The starting design is a 92-residue minibinder that sits against an ACT domain-containing protein from Actinomycetes, pairing its strands with the target's and resting its helices on either side.

Target sequence: MNIFSVELKNQPGELAHFGEVLGQRGVNMELAGVTTGEHGTILFNASDEAAARTALEGAGIEFTERPALQVKCLDQAGEAGRIGRALANANVNIEGLLSVSICQGEVVFAVTVDKLEEARTALGEQVVG

Starting binder: GPARIRFGLAAEFNGSDEEAMSLFAEAATDISRINDAAEAGATVKEIRKAVKDAKKRVKDSGVKNKKYVDSVLNQLDQLLEFLEFWIKERDS

Computed backbone of the complex, before any changes:
């Protein structure tokens, strides 16, 4: 799966407007904004990535894509920390994450890393896609 | 049918540790519950309270890395802004 990245101005309503533009073009998504002061980035996941690309291109919105691992994290004390420690022990840097599925007792993160296959090996069965 | 849009939680790491992952996992759960409440018809007042409570949990988490804490608090503010917009459109 890919995480899409779009540069965002940190202004009121910017994230909602972005969601509306892509939603009107039929893109289902989970999105978040990471901001520092006046600027930030919209990160999003779309179930139909081709539709997302078409919608972004049609709207004239510049974007990038990065491959990500889907990592399951049990909602128990220490489980999220173990994921971070496992990657650190494998000398894998986490570059970004986005929550993409949440149900009672579990969170699934889309995680971008510098060493994708090493991360996959280090996390083992917690990688669900 | 109309597209579904949900607000999530994102992070950029400058090093990984148990503290950061635990903070983000708990915040993502709160954000999901807030999205669910909005989809179930919660009012803006109810959403504001839920966001305030989530922010208090983040502040009370004991996490010492202020960059991570501030990032999550900012994203909870963005969630509130996002949902206020959609609830106003829903109710208009």
């Amino acid at each position: 799966m890919n995480i899409f990245s779009v540069e965002l101005k940190n202004q009121p309503g910017e994230l909602a407007h972005f969601g509306e533009v892509l939603g009107q073009r039929g893109v289902n998504m989970e999105l978040a904004g990471v901001t520092t002061g006046e600027h930030g980035t919209i990160l999003f996941n779309a179930s139909d990535e081709a539709a997302a690309r078409t919608a972004l291109e049609g709207a004239g919105i510049e974007f990038t894509e990065r491959p990500a691992l889907q990592v399951k994290c049990l909602d128990q004390a220490g489980e999220a920390g173990r994921i971070g420690r496992a990657l650190a022990n494998a000398n894998v840097n986490i570059e970004g994450l986005l929550s993409v599925s949440i149900c009672q007792g579990e969170v699934v993160f889309a995680v971008t890393v510098d060493k994708l296959e090493e991360a996959r090996t280090a996390l083992g069965e917690q990688v669900v896609g | 049918g109309p597209a579904r849009i949900r607000f999530g939680l994102a992070a950029e790491f400058n090093g990984s540790d148990e503290e950061a992952m635990s903070l983000f996992a708990e915040a993502a759960t709160d954000i999901s519950r807030i999205n669910d409440a909005a989809e179930a018809g919660a009012t803006v007042k109810e959403i504001r309270k839920a966001v305030k409570d989530a922010k208090k949990r983040v502040k009370d988490s004991g996490v010492k890395n202020k960059k991570y804490v501030d990032s999550v608090l900012n994203q909870l503010d963005q969630l509130l802004e996002f949902l206020e917009f959609w609830i106003k459109e829903r109710d208009s």

The binder's first strand runs along target Met29 and Leu31, and its second along target Leu97 and Ser99. Its first helix lies near target Ala80 and Phe109, its third near target Leu15 and Gly33. All structures here, and all verdicts on whether a mutation helps, harms or preserves binding, come from computation rather than measurement. Residues are the binder's unless marked as the target's.

## Design 1: Ser22 and Phe85

With aspartate in place of Ser22 and leucine in place of Phe85, the design outperforms the start in silico. Ser22, in the first helix, only grazes the target, whereas Asp22 rests against target Gly78 and hydrogen-bonds to the backbone of target Gly81. A carboxylate plausibly suits this spot, where a target helix begins and exposes backbone amides. In the third helix, Leu85 makes less contact with target Ala16 than phenylalanine does. Neither mutation can be credited alone, and both enter the running best.

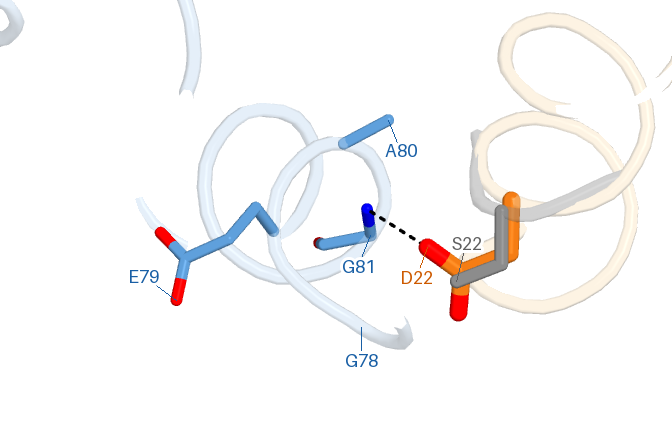
Aspartate (orange) in place of Ser22 (gray), with target Gly78 to Gly81 in blue. These views use one predicted model apiece and draw its polar contacts as dashes; only those that persist from model to model count as bonds in the text.

## Design 2: Ala3

Leucine in place of Ala3 underperforms the running best. The loop alanine nestles against target Gly23 and Gly26, but leucine finds no lasting contact, suggesting that it is too large for this site.

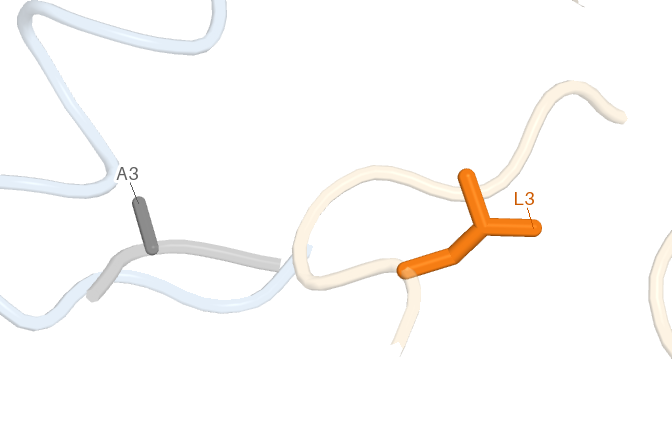
Leucine in place of Ala3, with the earlier binder overlaid on the new pose.

## Design 3: Ala28

Phenylalanine in place of Ala28 comes out level with the running best and is not kept. Alanine, in the first helix, hardly reaches the target, while the ring covers target Ser99 to Ile102 and Val107. Broader contact need not improve predicted binding.

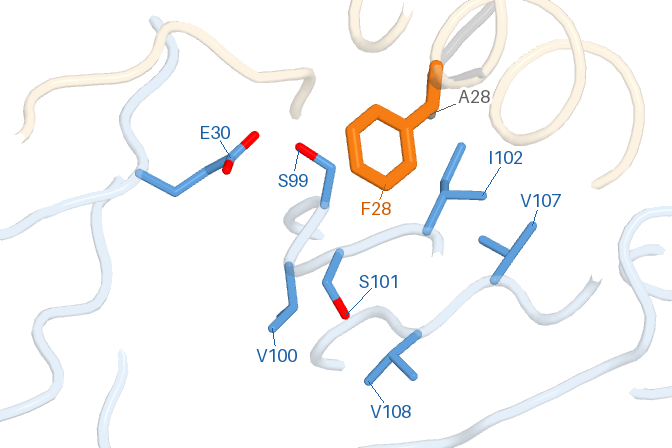
Phenylalanine in place of Ala28, near target Ser99, Ile102 and Val107.

## Design 4: Asn14 and Gln75

Glutamine in place of Asn14, with threonine in place of Gln75, underperforms by a wide margin. Loop position 14 skims target Asn93 and Ile94 either way. In the third helix, threonine largely gives up glutamine's contact with target Gly33. Its short, branched side chain may be responsible, though the pairing prevents a firm attribution.

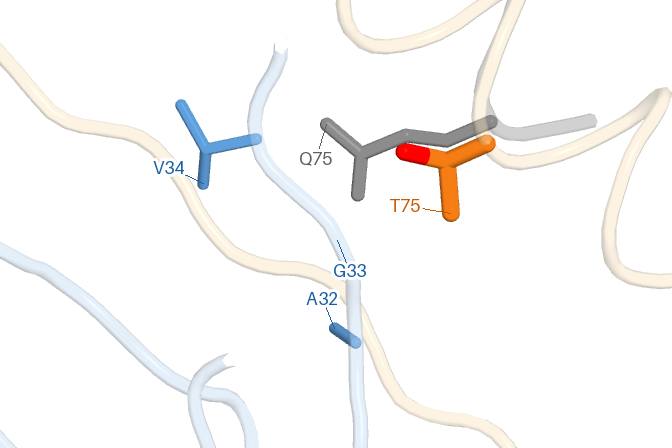
Threonine in place of Gln75, beside target Ala32, Gly33 and Val34.

## Design 5: Gly1 and Ile5

The design with serine in place of Gly1 and leucine in place of Ile5 underperforms. Position 1 has no stable contact in either form. In the first strand, Leu5 retains target Gly19 and Met29 but loses target Gly23, so isoleucine's shape may fit this surface better.

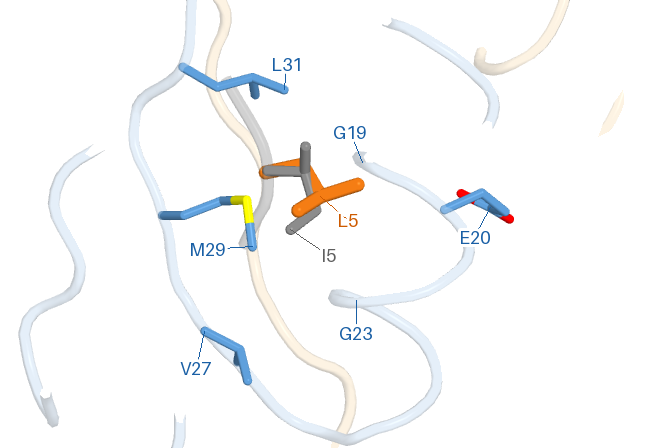
Leucine in place of Ile5, near target Gly19, Gly23 and Met29.

## Design 6: Gly15 and Gln75

Methionine in place of Gly15 and arginine in place of Gln75 together underperform heavily. Met15 keeps the loop's backbone hydrogen bond to target Asn93 and adds contact around target Ala88 and Val92. Arg75 trades target Gly33 for target Val34, bonding to its backbone. The binder shifts, however, and Ala3 and Ile5 leave target Gly23. The local gains may come at the expense of the overall fit.

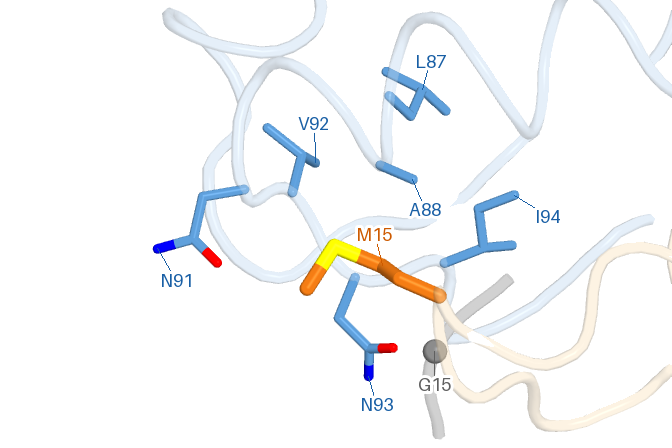
Methionine in place of Gly15, near target Ala88, Asn91, Val92 and Asn93.

## Design 7: Gln75

On its own, histidine in place of Gln75 greatly underperforms the running best. A hydrogen bond to the backbone of target Gly33 replaces glutamine's packing there, and Phe24 loses target Leu98, Ser99 and Phe109. With the threonine and arginine designs also faring badly, glutamine's particular length and neutral amide appear to matter.

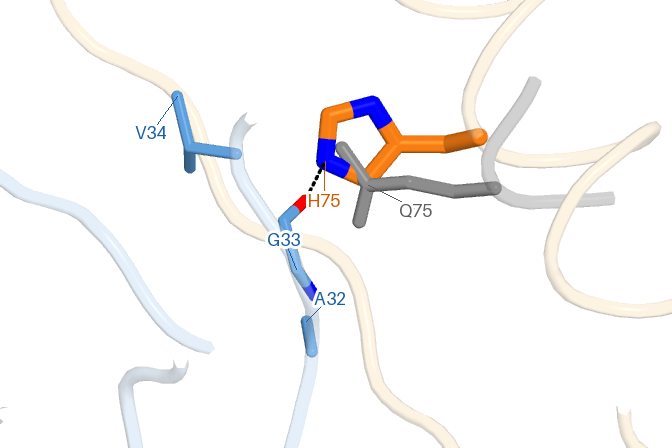
Histidine in place of Gln75, beside target Ala32 to Val34.

## Design 8: Gln78

Asparagine in place of Gln78 underperforms in silico. Both amides reach target Leu15 from the third helix, so the local contacts do not explain the result. Elsewhere, Phe24 loses target Leu97 and Leu98, which may contribute.

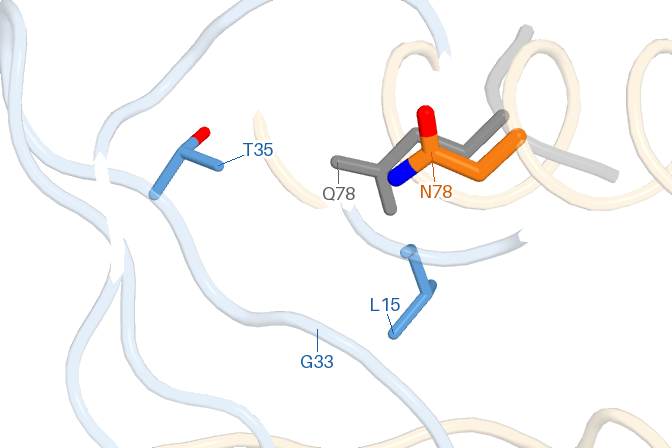
Asparagine in place of Gln78, near target Leu15, Gly33 and Thr35.

## Design 9: Arg6

With histidine in place of Arg6, the design underperforms sharply. The backbone of Arg6 hydrogen-bonds to target Met29 and Leu31, whereas His6 merely brushes that strand. A side-chain change can apparently undo pairing made by the backbone.

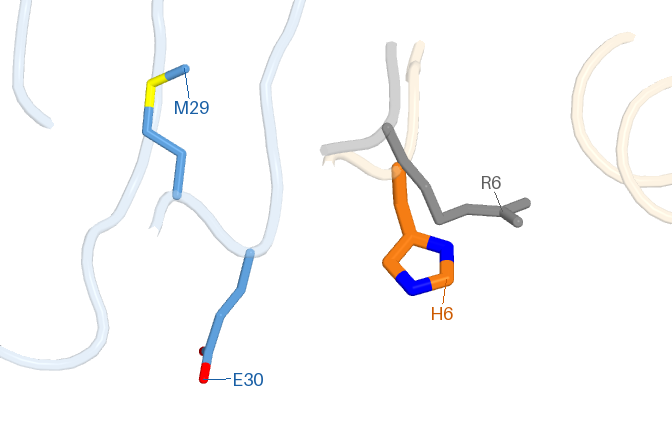
Histidine in place of Arg6, alongside target Met29 and Glu30.

## Design 10: Ala11

Aspartate in place of Ala11 falls far below the running best. In the second strand, alanine lies against target Leu97 and pairs with its backbone. Aspartate loses both interactions, and neighbouring backbone bonds disappear too, probably because a charge is poorly accommodated beside this hydrophobic residue.

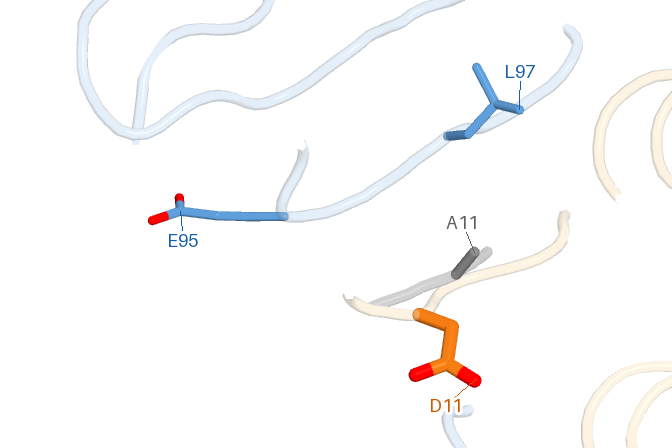
Aspartate in place of Ala11, near target Glu95 and Leu97.

## Design 11: Leu9 and Ala11

Isoleucine in place of Leu9, with threonine in place of Ala11, roughly matches the running best. Backbone pairing with target Ser99 and Leu97 survives, as does packing against the latter. Beta-branched residues suit strands, which may explain why threonine is tolerated where aspartate is not. Neither mutation is carried forward.

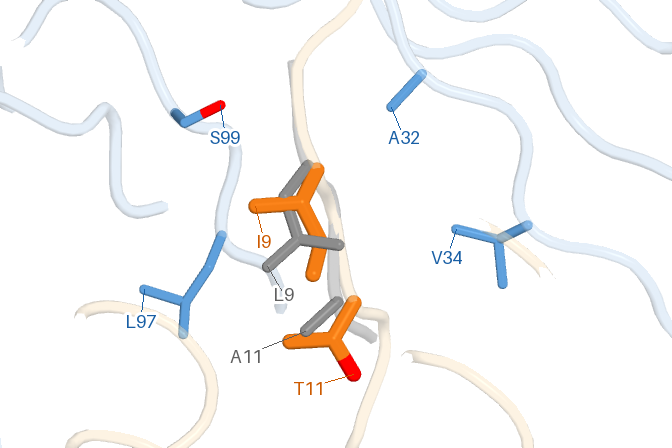
Isoleucine in place of Leu9 and threonine in place of Ala11, with target Leu97 and Ser99.

## Design 12: Gly8

Alanine in place of Gly8 outperforms the running best and is kept. This residue links the binder's strands and retains its backbone bond to target Leu31, while the new methyl group meets target Glu30. Alanine probably fills a small gap and may also stiffen the link.

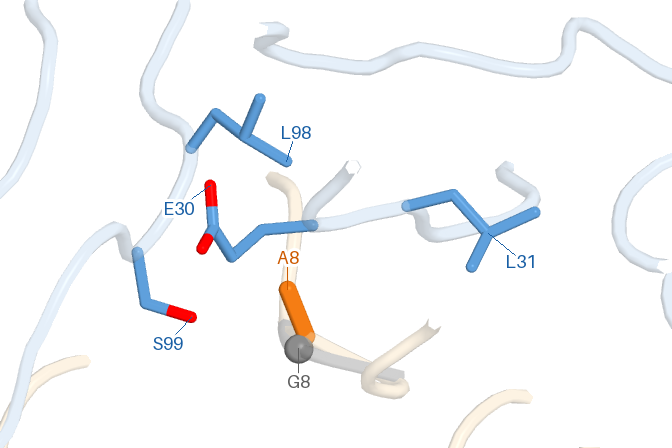
Alanine in place of Gly8, among target Glu30, Leu31, Leu98 and Ser99.

## Design 13: Phe13

With leucine in place of Phe13, the design outperforms in silico and becomes the running best. This second-strand position still touches target Ile94 and pairs with target Glu95, but its packing moves from target Leu97 to Glu95. Nearby, Glu12 gains a hydrogen bond to target Thr41, and Ser16 to target Gly84. The smaller hydrophobic side chain may let the segment settle more comfortably.

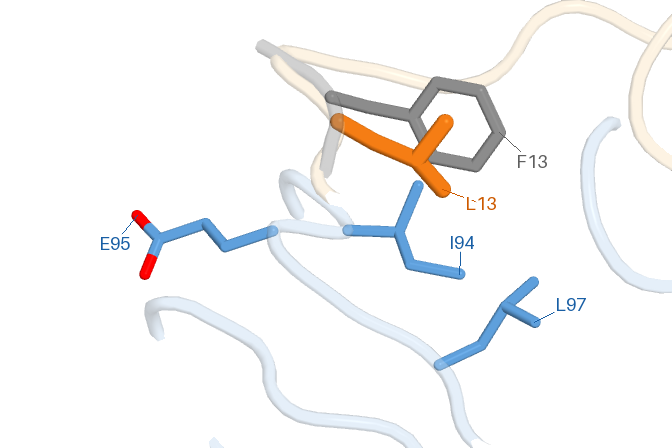
Leucine in place of Phe13, beside target Ile94, Glu95 and Leu97.

## Design 14: Ala10 and Ala28

Combining leucine in place of Ala10 with isoleucine in place of Ala28 underperforms severely. Ala10 touches target Leu43, and leucine extends to target Val34 and Leu98 as well. Ile28 exchanges target Phe109 for target Ser99, Ile102 and Val107. Meanwhile, Phe7 loses target Leu31 and Glu12 its bond to target Thr41. Since position 28 tolerates phenylalanine in an earlier design, crowding at strand position 10 is the likelier, though unproven, cause.

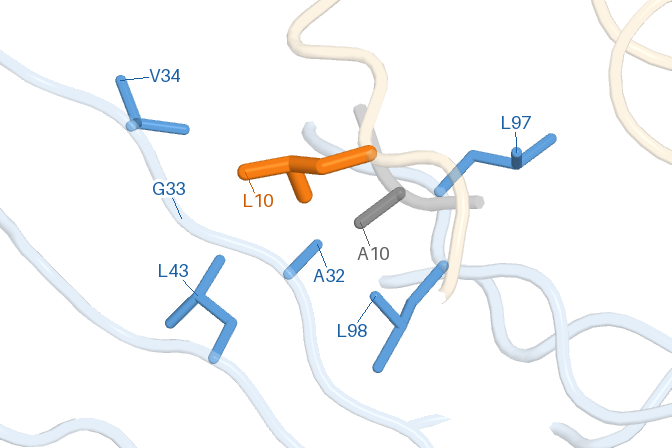
Leucine in place of Ala10, among target Val34, Leu43 and Leu98.

## Design 15: Ala8

Arginine in place of Ala8 underperforms by a large margin. It keeps alanine's contacts and adds a salt bridge to target Glu30 and a backbone bond to target Gly33. Yet Ala3, Arg4 and Ile5 each lose an interaction, suggesting that a site with room for a methyl group cannot take arginine without disturbing the first strand.

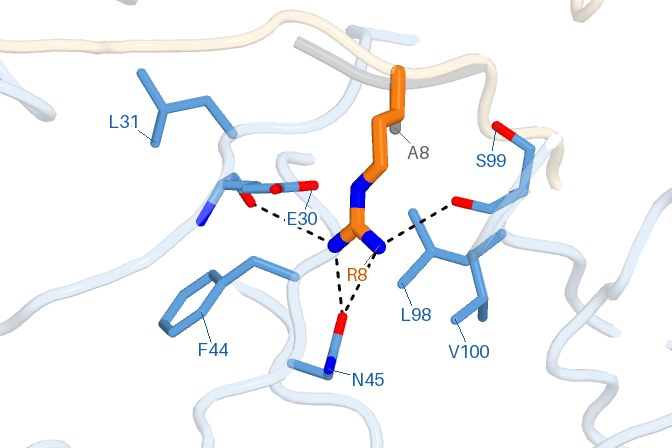
Arginine in place of Ala8, near target Glu30, Leu31 and Leu98.

## Design 16: Asn14

Tyrosine in place of Asn14 underperforms. In the running best, this loop asparagine hydrogen-bonds to target Asn93, while tyrosine only grazes target Ile94. The short amide seems better placed to reach its polar partner.

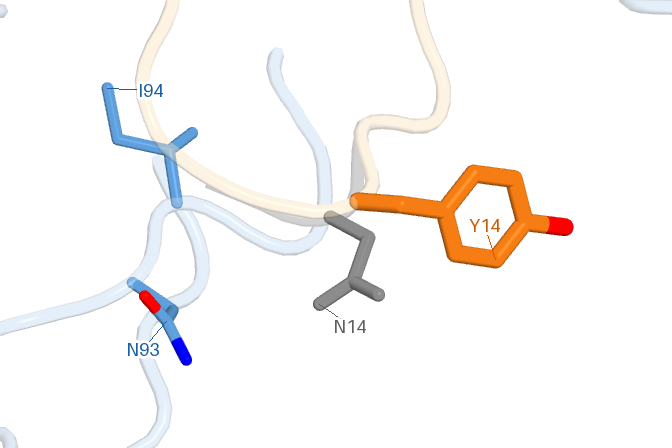
Tyrosine in place of Asn14, beside target Asn93 and Ile94.

## Design 17: Ile5

With serine in place of Ile5, the design underperforms the running best. Serine keeps target Met29 and hydrogen-bonds to the backbone of target Gly19, but no longer covers target Gly23. Leucine misses the same glycine, which supports the idea that isoleucine's shape matters here.

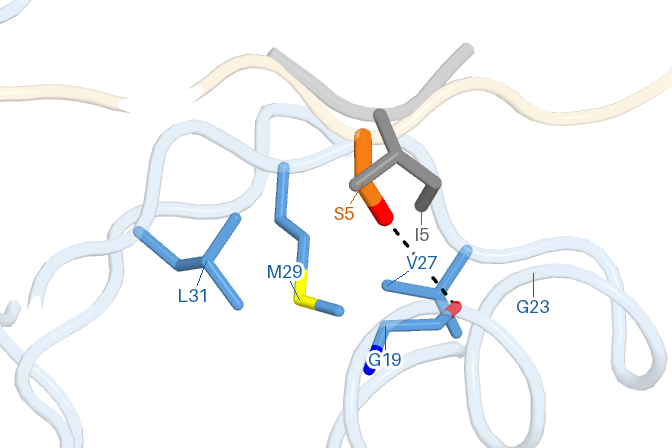
Serine in place of Ile5, near target Gly19, Gly23 and Met29.

## What the predictions favor

The best design overall is design 13, which carries Ala8, Leu13, Asp22 and Leu85. It far outperforms the start in silico, with a confidently predicted interface.

Final binder: GPARIRFALAAELNGSDEEAMDLFAEAATDISRINDAAEAGATVKEIRKAVKDAKKRVKDSGVKNKKYVDSVLNQLDQLLEFLELWIKERDS

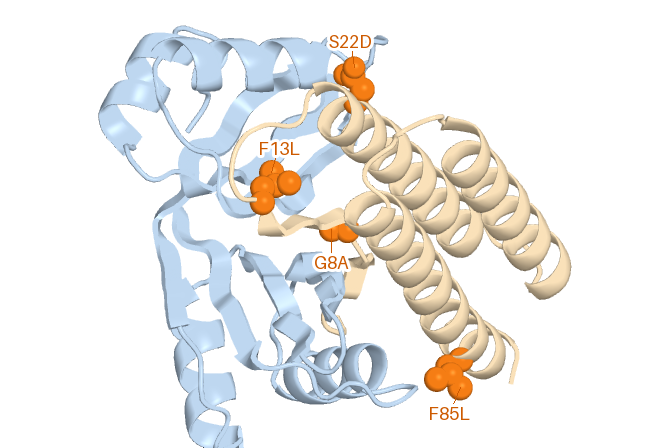
The final complex, with the target pale blue, the binder pale orange and the mutated side chains as orange spheres.

The predictions favor a binder that preserves backbone pairing with both target strands, through positions 4 to 8 and 9 to 13. Along this stretch they prefer alanine at 3, 8 and probably 10, isoleucine at 5, arginine at 6, a small uncharged residue at 11, leucine at 13 and asparagine at 14. In the helices they favor glutamine at 75 and 78, hydrophobic contact from Met21, Phe24 and Phe82, and Asp22 at the start of a target helix, although its benefit is seen only together with Leu85.

They disfavor bulk at the small loop and strand positions, aspartate beside target Leu97, and new hydrogen bonds or salt bridges gained at the cost of the surrounding fit.